The starting design is a 73-residue minibinder that lays its second helix across a largely helical face of a DUF3969 family protein from Marininema halotolerans, with its first helix touching at one edge. The structures and the binding effects described here all come from computation, and none has been measured.

Starting binder: NPRYEGLSKKQLAAIAVRESNLAEAQGQIALLKAIIGGIPESHENYTEYKHRLARFLRIEAILIRQIDEIVAQ

Target: MKIEVNKKVEMEQLSLVICIGLLQAFKEGALTLEEIEQYFFSPYTAKKLEQIGLDKKITDIVWMGCELEDIASLIPGELNNEISSLINVSLKEIDKIKNKQLPDKLLR

In silico complex, binder last:
């Protein structure tokens, strides 16, 4: 299965949707922290999105998601708040993106 | 530590956990500051180390606040 996105605004929207989906799945215990890190919350992903030139607020969400392991280890009582905060910030960023056109189909 | 005098066993246990985690966060902060100070901004991992430093600084601040709150109970 291949997913292809060529427009920057669609890359930003999809990246935020991926963040929300993975964070919610982790919050509900459907995915592990290691799985969401492997999918998207890694320095590799953050650096790749920066190289593409995505908005810093979006790449910062990915960087913050890379740090959930340290939160879980050192301030575990804050973990749920941090996950919820990242989801809410991601939803806010989606709301700021005003794409007047329907996105292209993702599957290729 | 004088600020911990007169606290309950429950308060002291909660502080001890947070003091241990605070020491770990402070160790990471010192290490990351040394790494960042020893590499150029063009280093491939410079951004990653800066983000990690910012995260541990935030964790440190939260732990300090939590200890202060326990002392004030």
């Amino acid at each position: 299965m291949k997913i292809e996105v060529n427009k920057k605004v669609e890359m930003e929207q999809l990246s935020l949707v991926i963040c929300i989906g993975l964070l919610q799945a982790f919050k509900e215990g459907a995915l592990t922290l290691e799985e969401i890190e492997q999918y998207f919350f890694s320095p590799y992903t953050a650096k790749k999105l920066e190289q593409i030139g995505l908005d810093k607020k979006i790449t910062d969400i990915v960087w913050m998601g890379c740090e959930l392991e340290d939160i879980a280890s050192l301030i575990p009582g804050e973990l749920n708040n941090e996950i919820s905060s990242l989801i809410n910030v991601s939803l806010k960023e989606i709301d700021k993106i005003k794409n007047k056109q329907l996105p292209d189909k993702l599957l290729r | 530590n004088p600020r911990y005098e007169g606290l309950s066993k429950k308060q002291l246990a909660a502080i001890a956990v947070r003091e241990s985690n605070l020491a770990e966060a402070q160790g990471q902060i010192a290490l990351l500051k040394a790494i960042i100070g020893g590499i150029p901004e063009s280093h491939e991992n410079y951004t990653e180390y800066k983000h990690r430093l910012a995260r541990f600084l935030r964790i440190e601040a939260i732990l300090i606040r939590q200890i202060d709150e326990i002392v004030a109970q």

At one end of the interface, the binder's T47, E48 and H51 gather around the target's W63, while its N45 and E48 make polar contacts with the target's K47. In the middle, the binder's R55 lies against the target's E67. Further along, the binder's F56, I59, I62 and L63 cover the target's L74 and I75, a nonpolar patch flanked by the acidic D70 and E78. From the first helix, N21 and E24 also reach the target's L74.

Round 1 makes the edit R55->A in the binder's second helix, and the predicted effect is positive. The arginine rests against the target's E67 without forming a salt bridge, and alanine keeps that contact with only a methyl group. Meanwhile the binder's R52 gains a salt bridge to the target's D70, and its I59 reaches the target's I71. Removing a long side chain probably lets the neighbours settle closer. This variant becomes the running best.

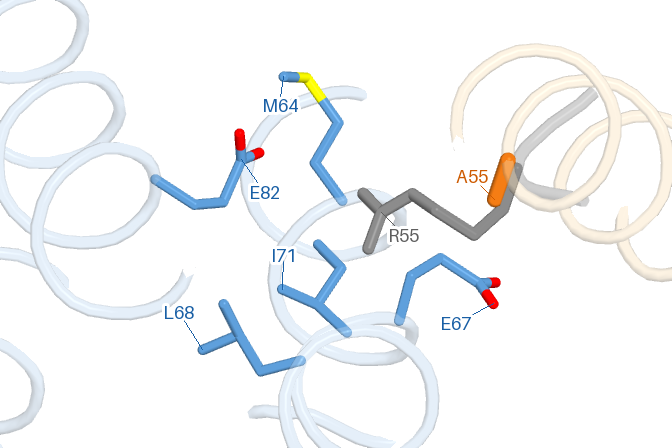
R55->A near the target's M64, E67, I71 and E82, with the old side chain in gray, the new one in orange and target residues in blue. Here and below, any dashes link polar atoms that lie close in one sampled model; the text counts only contacts that most of the models share.

Round 2 tries I62->V, which leaves the modelled interaction about as strong as before. Valine is a carbon shorter but equally branched, and it sits against the target's I75 and E78 just as isoleucine does. The extra carbon seems dispensable, and the running best stays as it is.

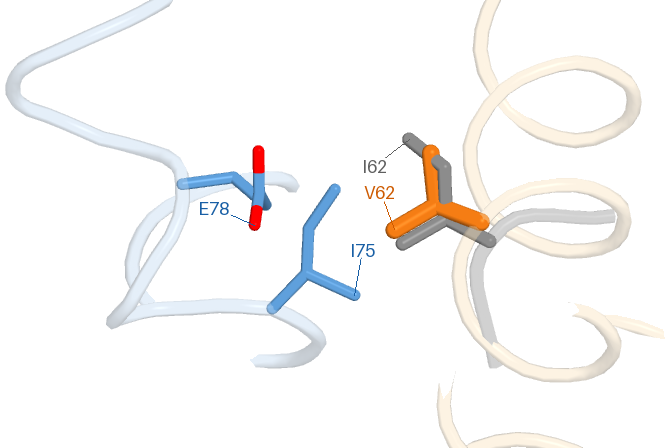
I62->V beside the target's I75 and E78.

In round 3, A25->V + E48->N + A55->F + I59->Y has a strongly negative predicted effect. The variant cannot be placed on the target with confidence, so there are no new contacts to read. In the running best, A25 grazes the target's L74, E48 pairs with its K47, A55 meets its E67, and I59 nestles among its D70, I71, L74 and I75. Aromatic rings at 55 and 59 could well crowd the interface, but the lost charge at 48 or the larger residue at 25 may also contribute. The set is dropped.

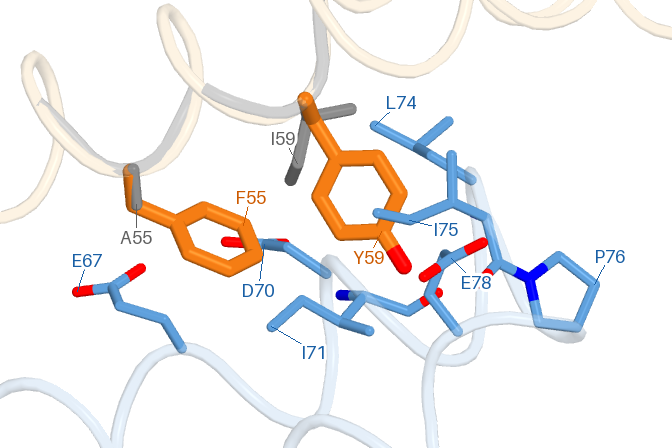
I59->Y and A55->F laid onto the earlier design's pose, near the target's E67, D70, I71, L74 and I75.

With I59->V alone in round 4, the modelled interaction gets weaker. Valine still touches the target's L74 and I75 but no longer reaches its D70 and I71. The same shortening that is tolerated at 62 has a cost here, apparently because position 59 must span both sides of the patch. Isoleucine stays.

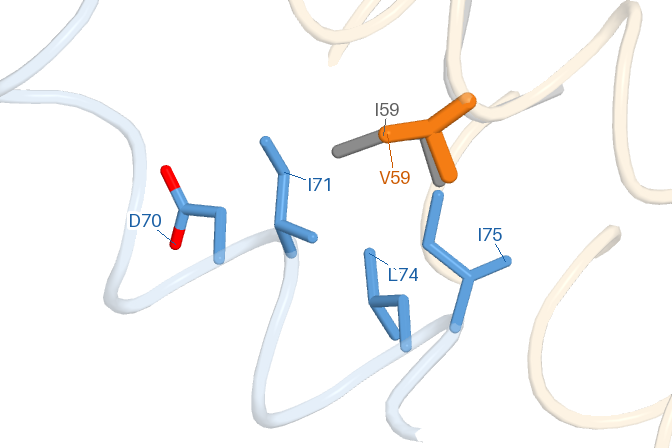
I59->V among the target's D70, I71, L74 and I75.

Round 5 brings R58->K, and the predicted effect is neutral. Both side chains are long and positively charged, and both form a salt bridge with the target's E82. Arginine's broader charged tip seems to offer nothing special here, and the edit is not taken up.

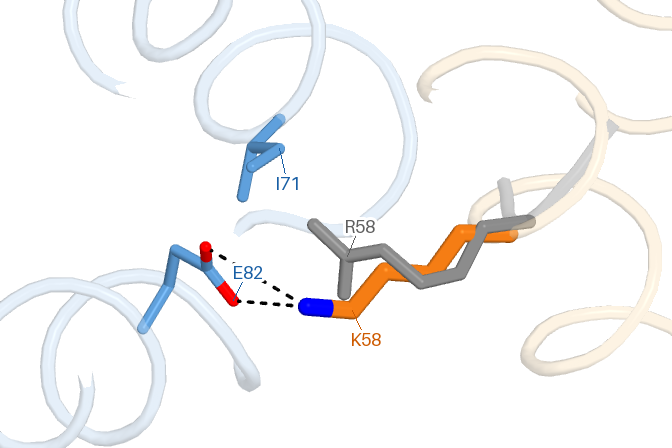
R58->K with the target's I71 and E82.

F56->H, in round 6, makes little difference to predicted binding. Phenylalanine lies against the target's D70 and L74, whereas the smaller, more polar histidine touches only D70. The binder's I59 and N21 also cover L74, which may be why the loss is tolerated. The running best keeps F56.

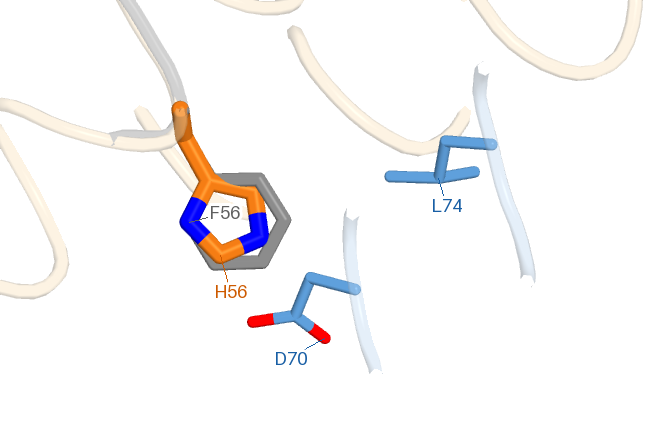
F56->H next to the target's D70 and L74.

Round 7 combines K33->E + R52->K + A55->K + R58->K, and the modelled interaction weakens. Position 33, in the first helix, has no lasting contact with the target in either form, and K58 keeps the bridge to the target's E82. At 52, lysine loses arginine's salt bridge to the target's D70, which the new K55 takes over while also lying against E67. The binder's H51 gains a hydrogen bond to the target's D60. A long residue at 55 may undo the benefit of round 1, though these edits cannot be separated. None is kept.

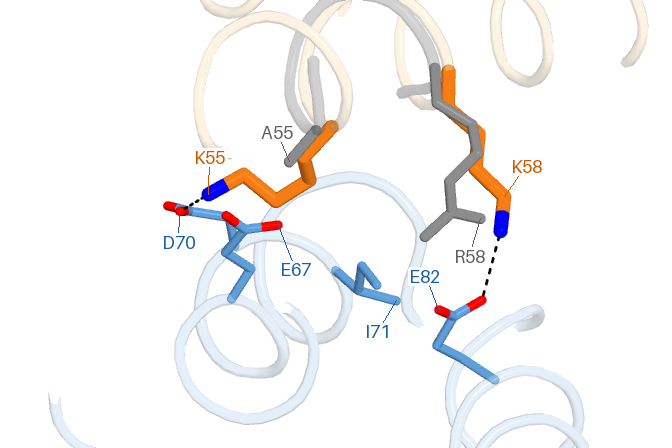
A55->K and R58->K facing the target's E67, D70, I71 and E82.

For N21->T + E44->Q + R52->Y + Q66->N in round 8, the predicted effect is negative and large. Threonine at 21 still touches the target's L74 but lacks asparagine's hydrogen bond to its backbone, and tyrosine at 52 gives up the bridge to the target's D70 with nothing steady in return. Positions 44 and 66 are marginal before and after. Elsewhere, the binder's E24 leaves L74, its F56 leaves D70, and its R58 switches from the target's E82 to E67. Losing polar anchors on both helices may shift the fit, and the variant is discarded.

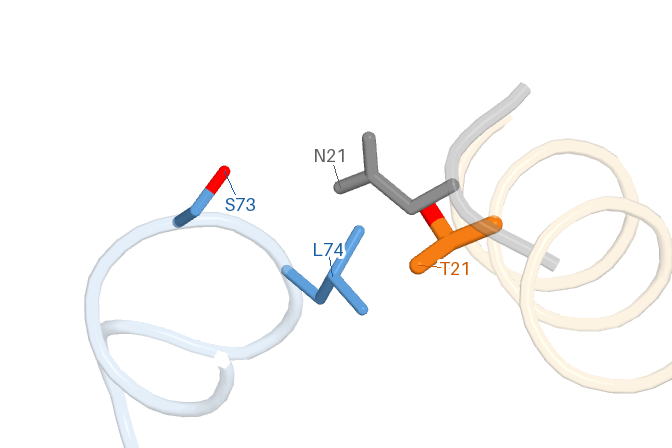
N21->T beside the target's S73 and L74.

Round 9 tests I59->A, and the modelled interaction gets much weaker. Alanine only brushes the target's L74 and I75 and has no contact with D70 or I71. The binder's E48 also loses its bridge to the target's K47, and new contacts from H51 to the target's D60 and from R52 to its E67 do not compensate. From isoleucine to valine to alanine, predicted binding falls as the side chain shrinks, which suggests that filling this nonpolar space is central to the interface. I59 is retained.

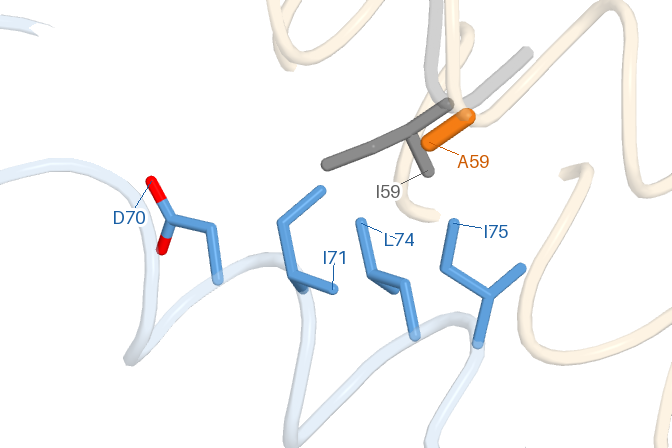
I59->A among the target's D70, I71, L74 and I75.

In round 10, E44->S + E48->D + R58->I + I62->T has a negative predicted effect. S44, in the loop before the second helix, gains a backbone hydrogen bond to the target's K47, and D48 preserves glutamate's contacts with the target's P43, K47 and W63. Isoleucine at 58 loses the bridge to the target's E82 and finds no other partner. T62 keeps its neighbours but brings a hydroxyl to the target's nonpolar I75. Either of those two changes could be costly, but neither is isolated, and the running best stands.

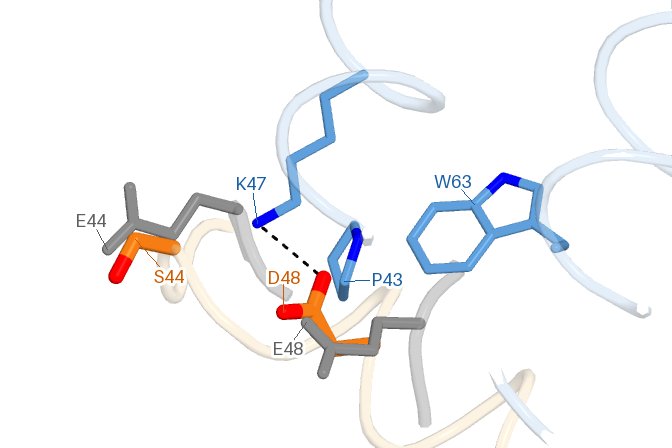
E48->D and E44->S near the target's P43, K47 and W63.

Round 11 applies E48->D + R52->V + I62->V + Q66->M, and the modelled interaction becomes far weaker. No reliable placement emerges, so contacts cannot explain the result. I62->V is tolerated alone, which directs suspicion toward the other edits or their combination. Valine at 52 cannot reproduce arginine's bridge to the target's D70, and aspartate at 48 has less reach toward the target's K47; both also favor a helix less than the residues they replace. Methionine replaces a glutamine that hardly meets the target. These edits are left behind.

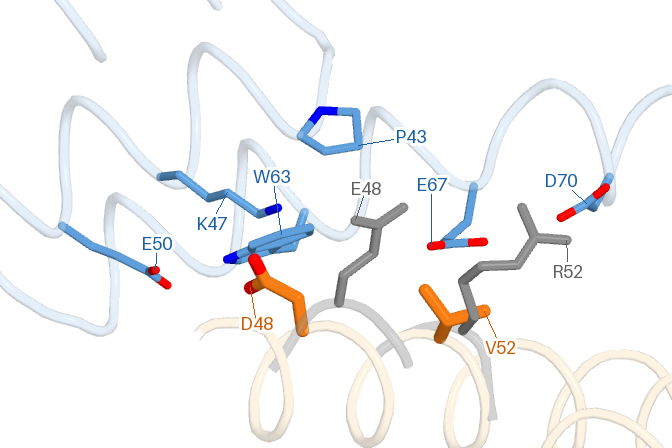
E48->D and R52->V laid onto the earlier design's pose, with the target's P43, K47, W63, E67 and D70.

The predicted effect of T47->Q + E48->T + I62->M + Q66->L, in round 12, is strongly negative. The binder's Q47 stays on the target's W63 and adds a hydrogen bond to its E50, while T48 trades the salt bridge with the target's K47 for a hydrogen bond. M62 touches the target's I75 but no longer E78, and L66 remains peripheral. Elsewhere, the binder's H51 gains a hydrogen bond to W63, but its N45 loses the one to K47 and its I59 slips off I75. Given the sensitivity of position 59, that slip may matter more than the added polar contacts. The set is not adopted.

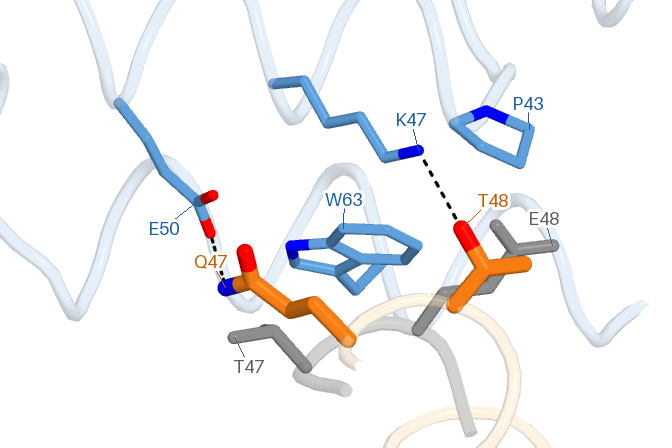
E48->T and T47->Q around the target's P43, K47, E50 and W63.

Round 13 makes R58->M, with essentially no change in predicted binding. Methionine gives up the salt bridge to the target's E82 and lies against its I71 instead, while the binder's R52 picks up a bridge to the target's E67. Position 58 therefore does not seem to need a charge, at least when other contacts replace it. The running best is unchanged.

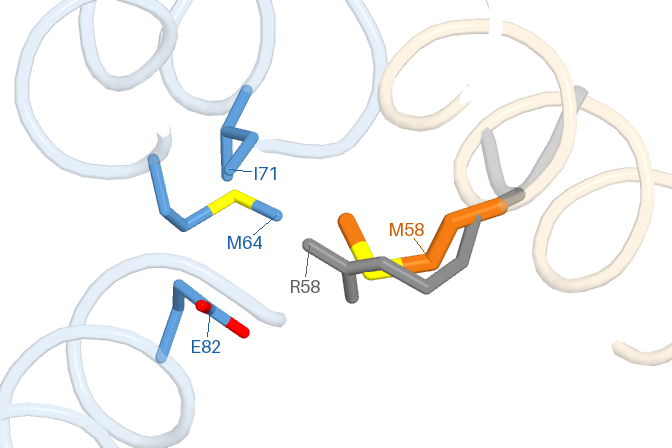
R58->M near the target's M64, I71 and E82.

With H51->F + R58->K + I62->V + Q66->E in round 14, the modelled interaction gets stronger. Histidine at 51 touches only the target's W63, whereas phenylalanine spreads across its D60, W63 and M64, a larger nonpolar ring meeting tryptophan and methionine. K58 bridges to the target's E82 and lies against it, V62 holds the contacts with I75 and E78, and the binder's R52 now also rests on the target's E67. Against that, E66 puts a negative charge near the target's E78, the binder's E24 leaves L74, and its E48 loses the bridge to K47. Since R58->K and I62->V are each neutral alone, F51 is the likeliest source of the gain, though it is not tested by itself. All four edits enter the running best.

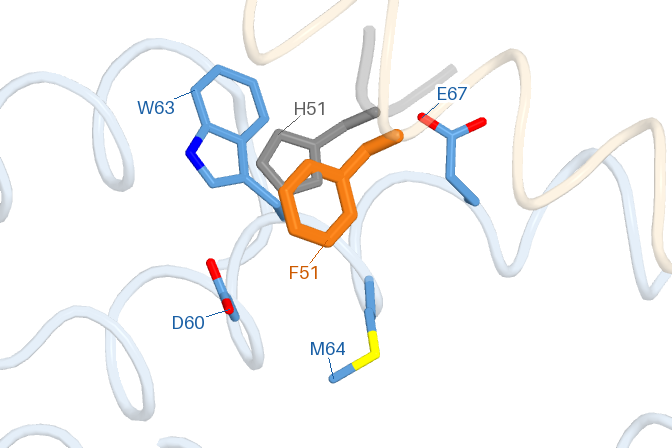
H51->F with the target's D60, W63, M64 and E67.

Round 15 tries R52->K on this new background, and the predicted effect is neutral. Arginine lies against the target's E67 and bridges to its D70; lysine keeps the E67 contact and moves the bridge there too. Either acid appears to be an adequate partner, and R52 stays.

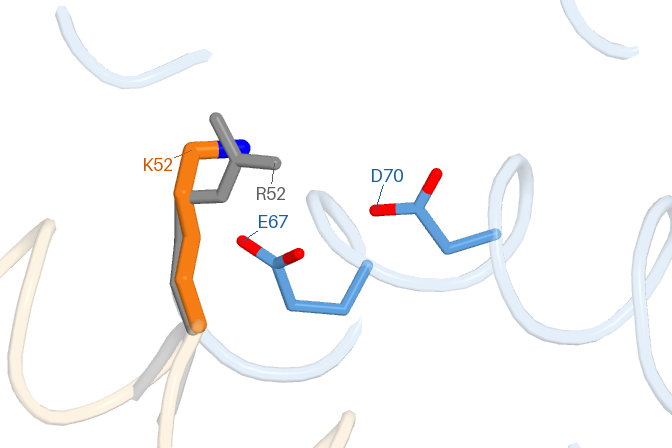
R52->K beside the target's E67 and D70.

In round 16, E44->Y leaves the modelled interaction much the same. The loop glutamate hardly reaches the target's K47, while tyrosine makes proper contact with it. An extra contact at this edge seems to be worth little, and the edit is not carried forward.

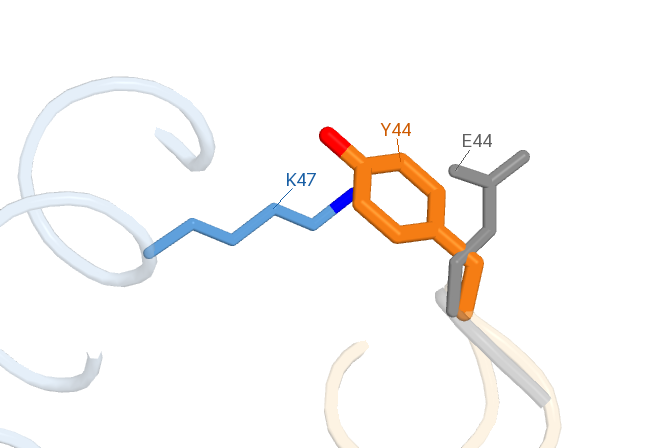
E44->Y next to the target's K47.

N45->F, in round 17, has no appreciable predicted effect. Asparagine, near the start of the second helix, hydrogen-bonds to the target's K47, and phenylalanine merely grazes that lysine. The bond seems expendable, perhaps because water can readily replace it. The running best keeps N45.

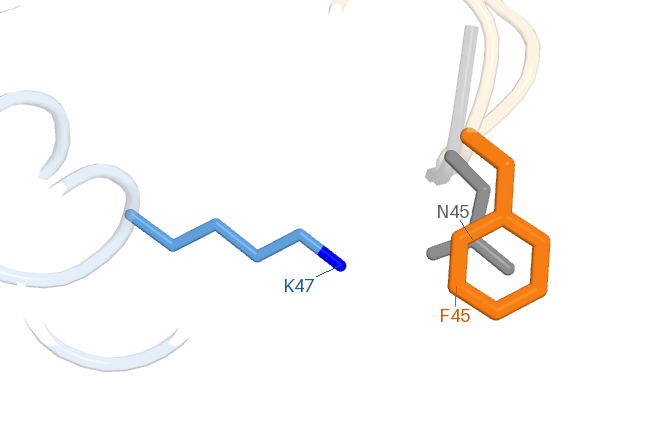
N45->F next to the target's K47.

Round 18 makes N45->Y, and predicted binding again holds level. Despite its hydroxyl, tyrosine does not restore the hydrogen bond and only skims the target's K47. This supports the view that position 45 is permissive, and the running best is left as it is.

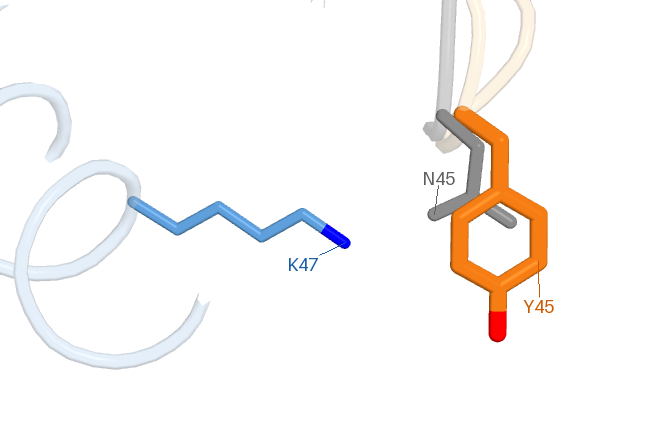
N45->Y next to the target's K47.

The best design overall is the one from round 14, carrying H51->F + R55->A + R58->K + I62->V + Q66->E relative to the start. Its predicted binding is stronger than the starting design's, and its interface is modelled with confidence. In that model the binder's R65 also forms a salt bridge with the target's E78, which may offset the like charge of the binder's E66.

Final binder: NPRYEGLSKKQLAAIAVRESNLAEAQGQIALLKAIIGGIPESHENYTEYKFRLAAFLKIEAVLIREIDEIVAQ

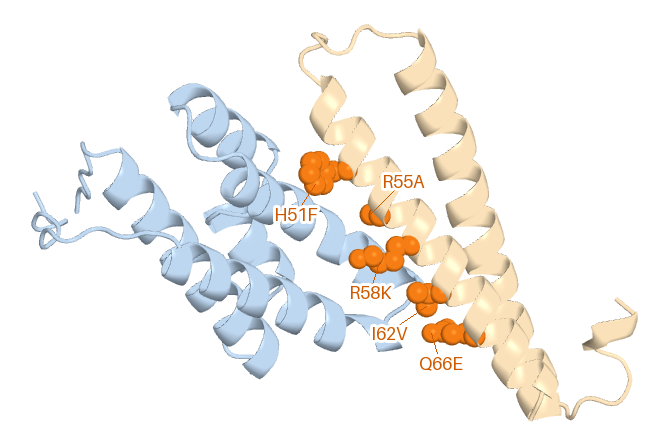
The whole final complex, with the target in pale blue, the binder in pale orange and the side chains that differ from the start as orange spheres.

For this target, the predictions favor a helix that covers two nonpolar patches and offers positive charge to the acids nearby. The clearest preference is for isoleucine at binder position 59, filling the space by the target's I71, L74 and I75, with valine or isoleucine beside it at 62. Over the target's W63 and M64, phenylalanine at 51 appears favorable, although the evidence comes from a combined edit. Between the patches, alanine at 55 is preferred to arginine, and arginine or lysine at 52 can pair with the target's D70 or E67. Position 58 accepts arginine, lysine or methionine, 56 accepts phenylalanine or histidine, and 44 and 45 tolerate aromatic rings without predicted gain.

The predictions most plainly disfavor shrinking I59. More tentatively, because these changes appear only in combinations, they argue against bulky residues at 55, tyrosine at 59, uncharged residues at 52, replacing E48, and giving up the hydrogen bond from the binder's N21 to the backbone of the target's L74.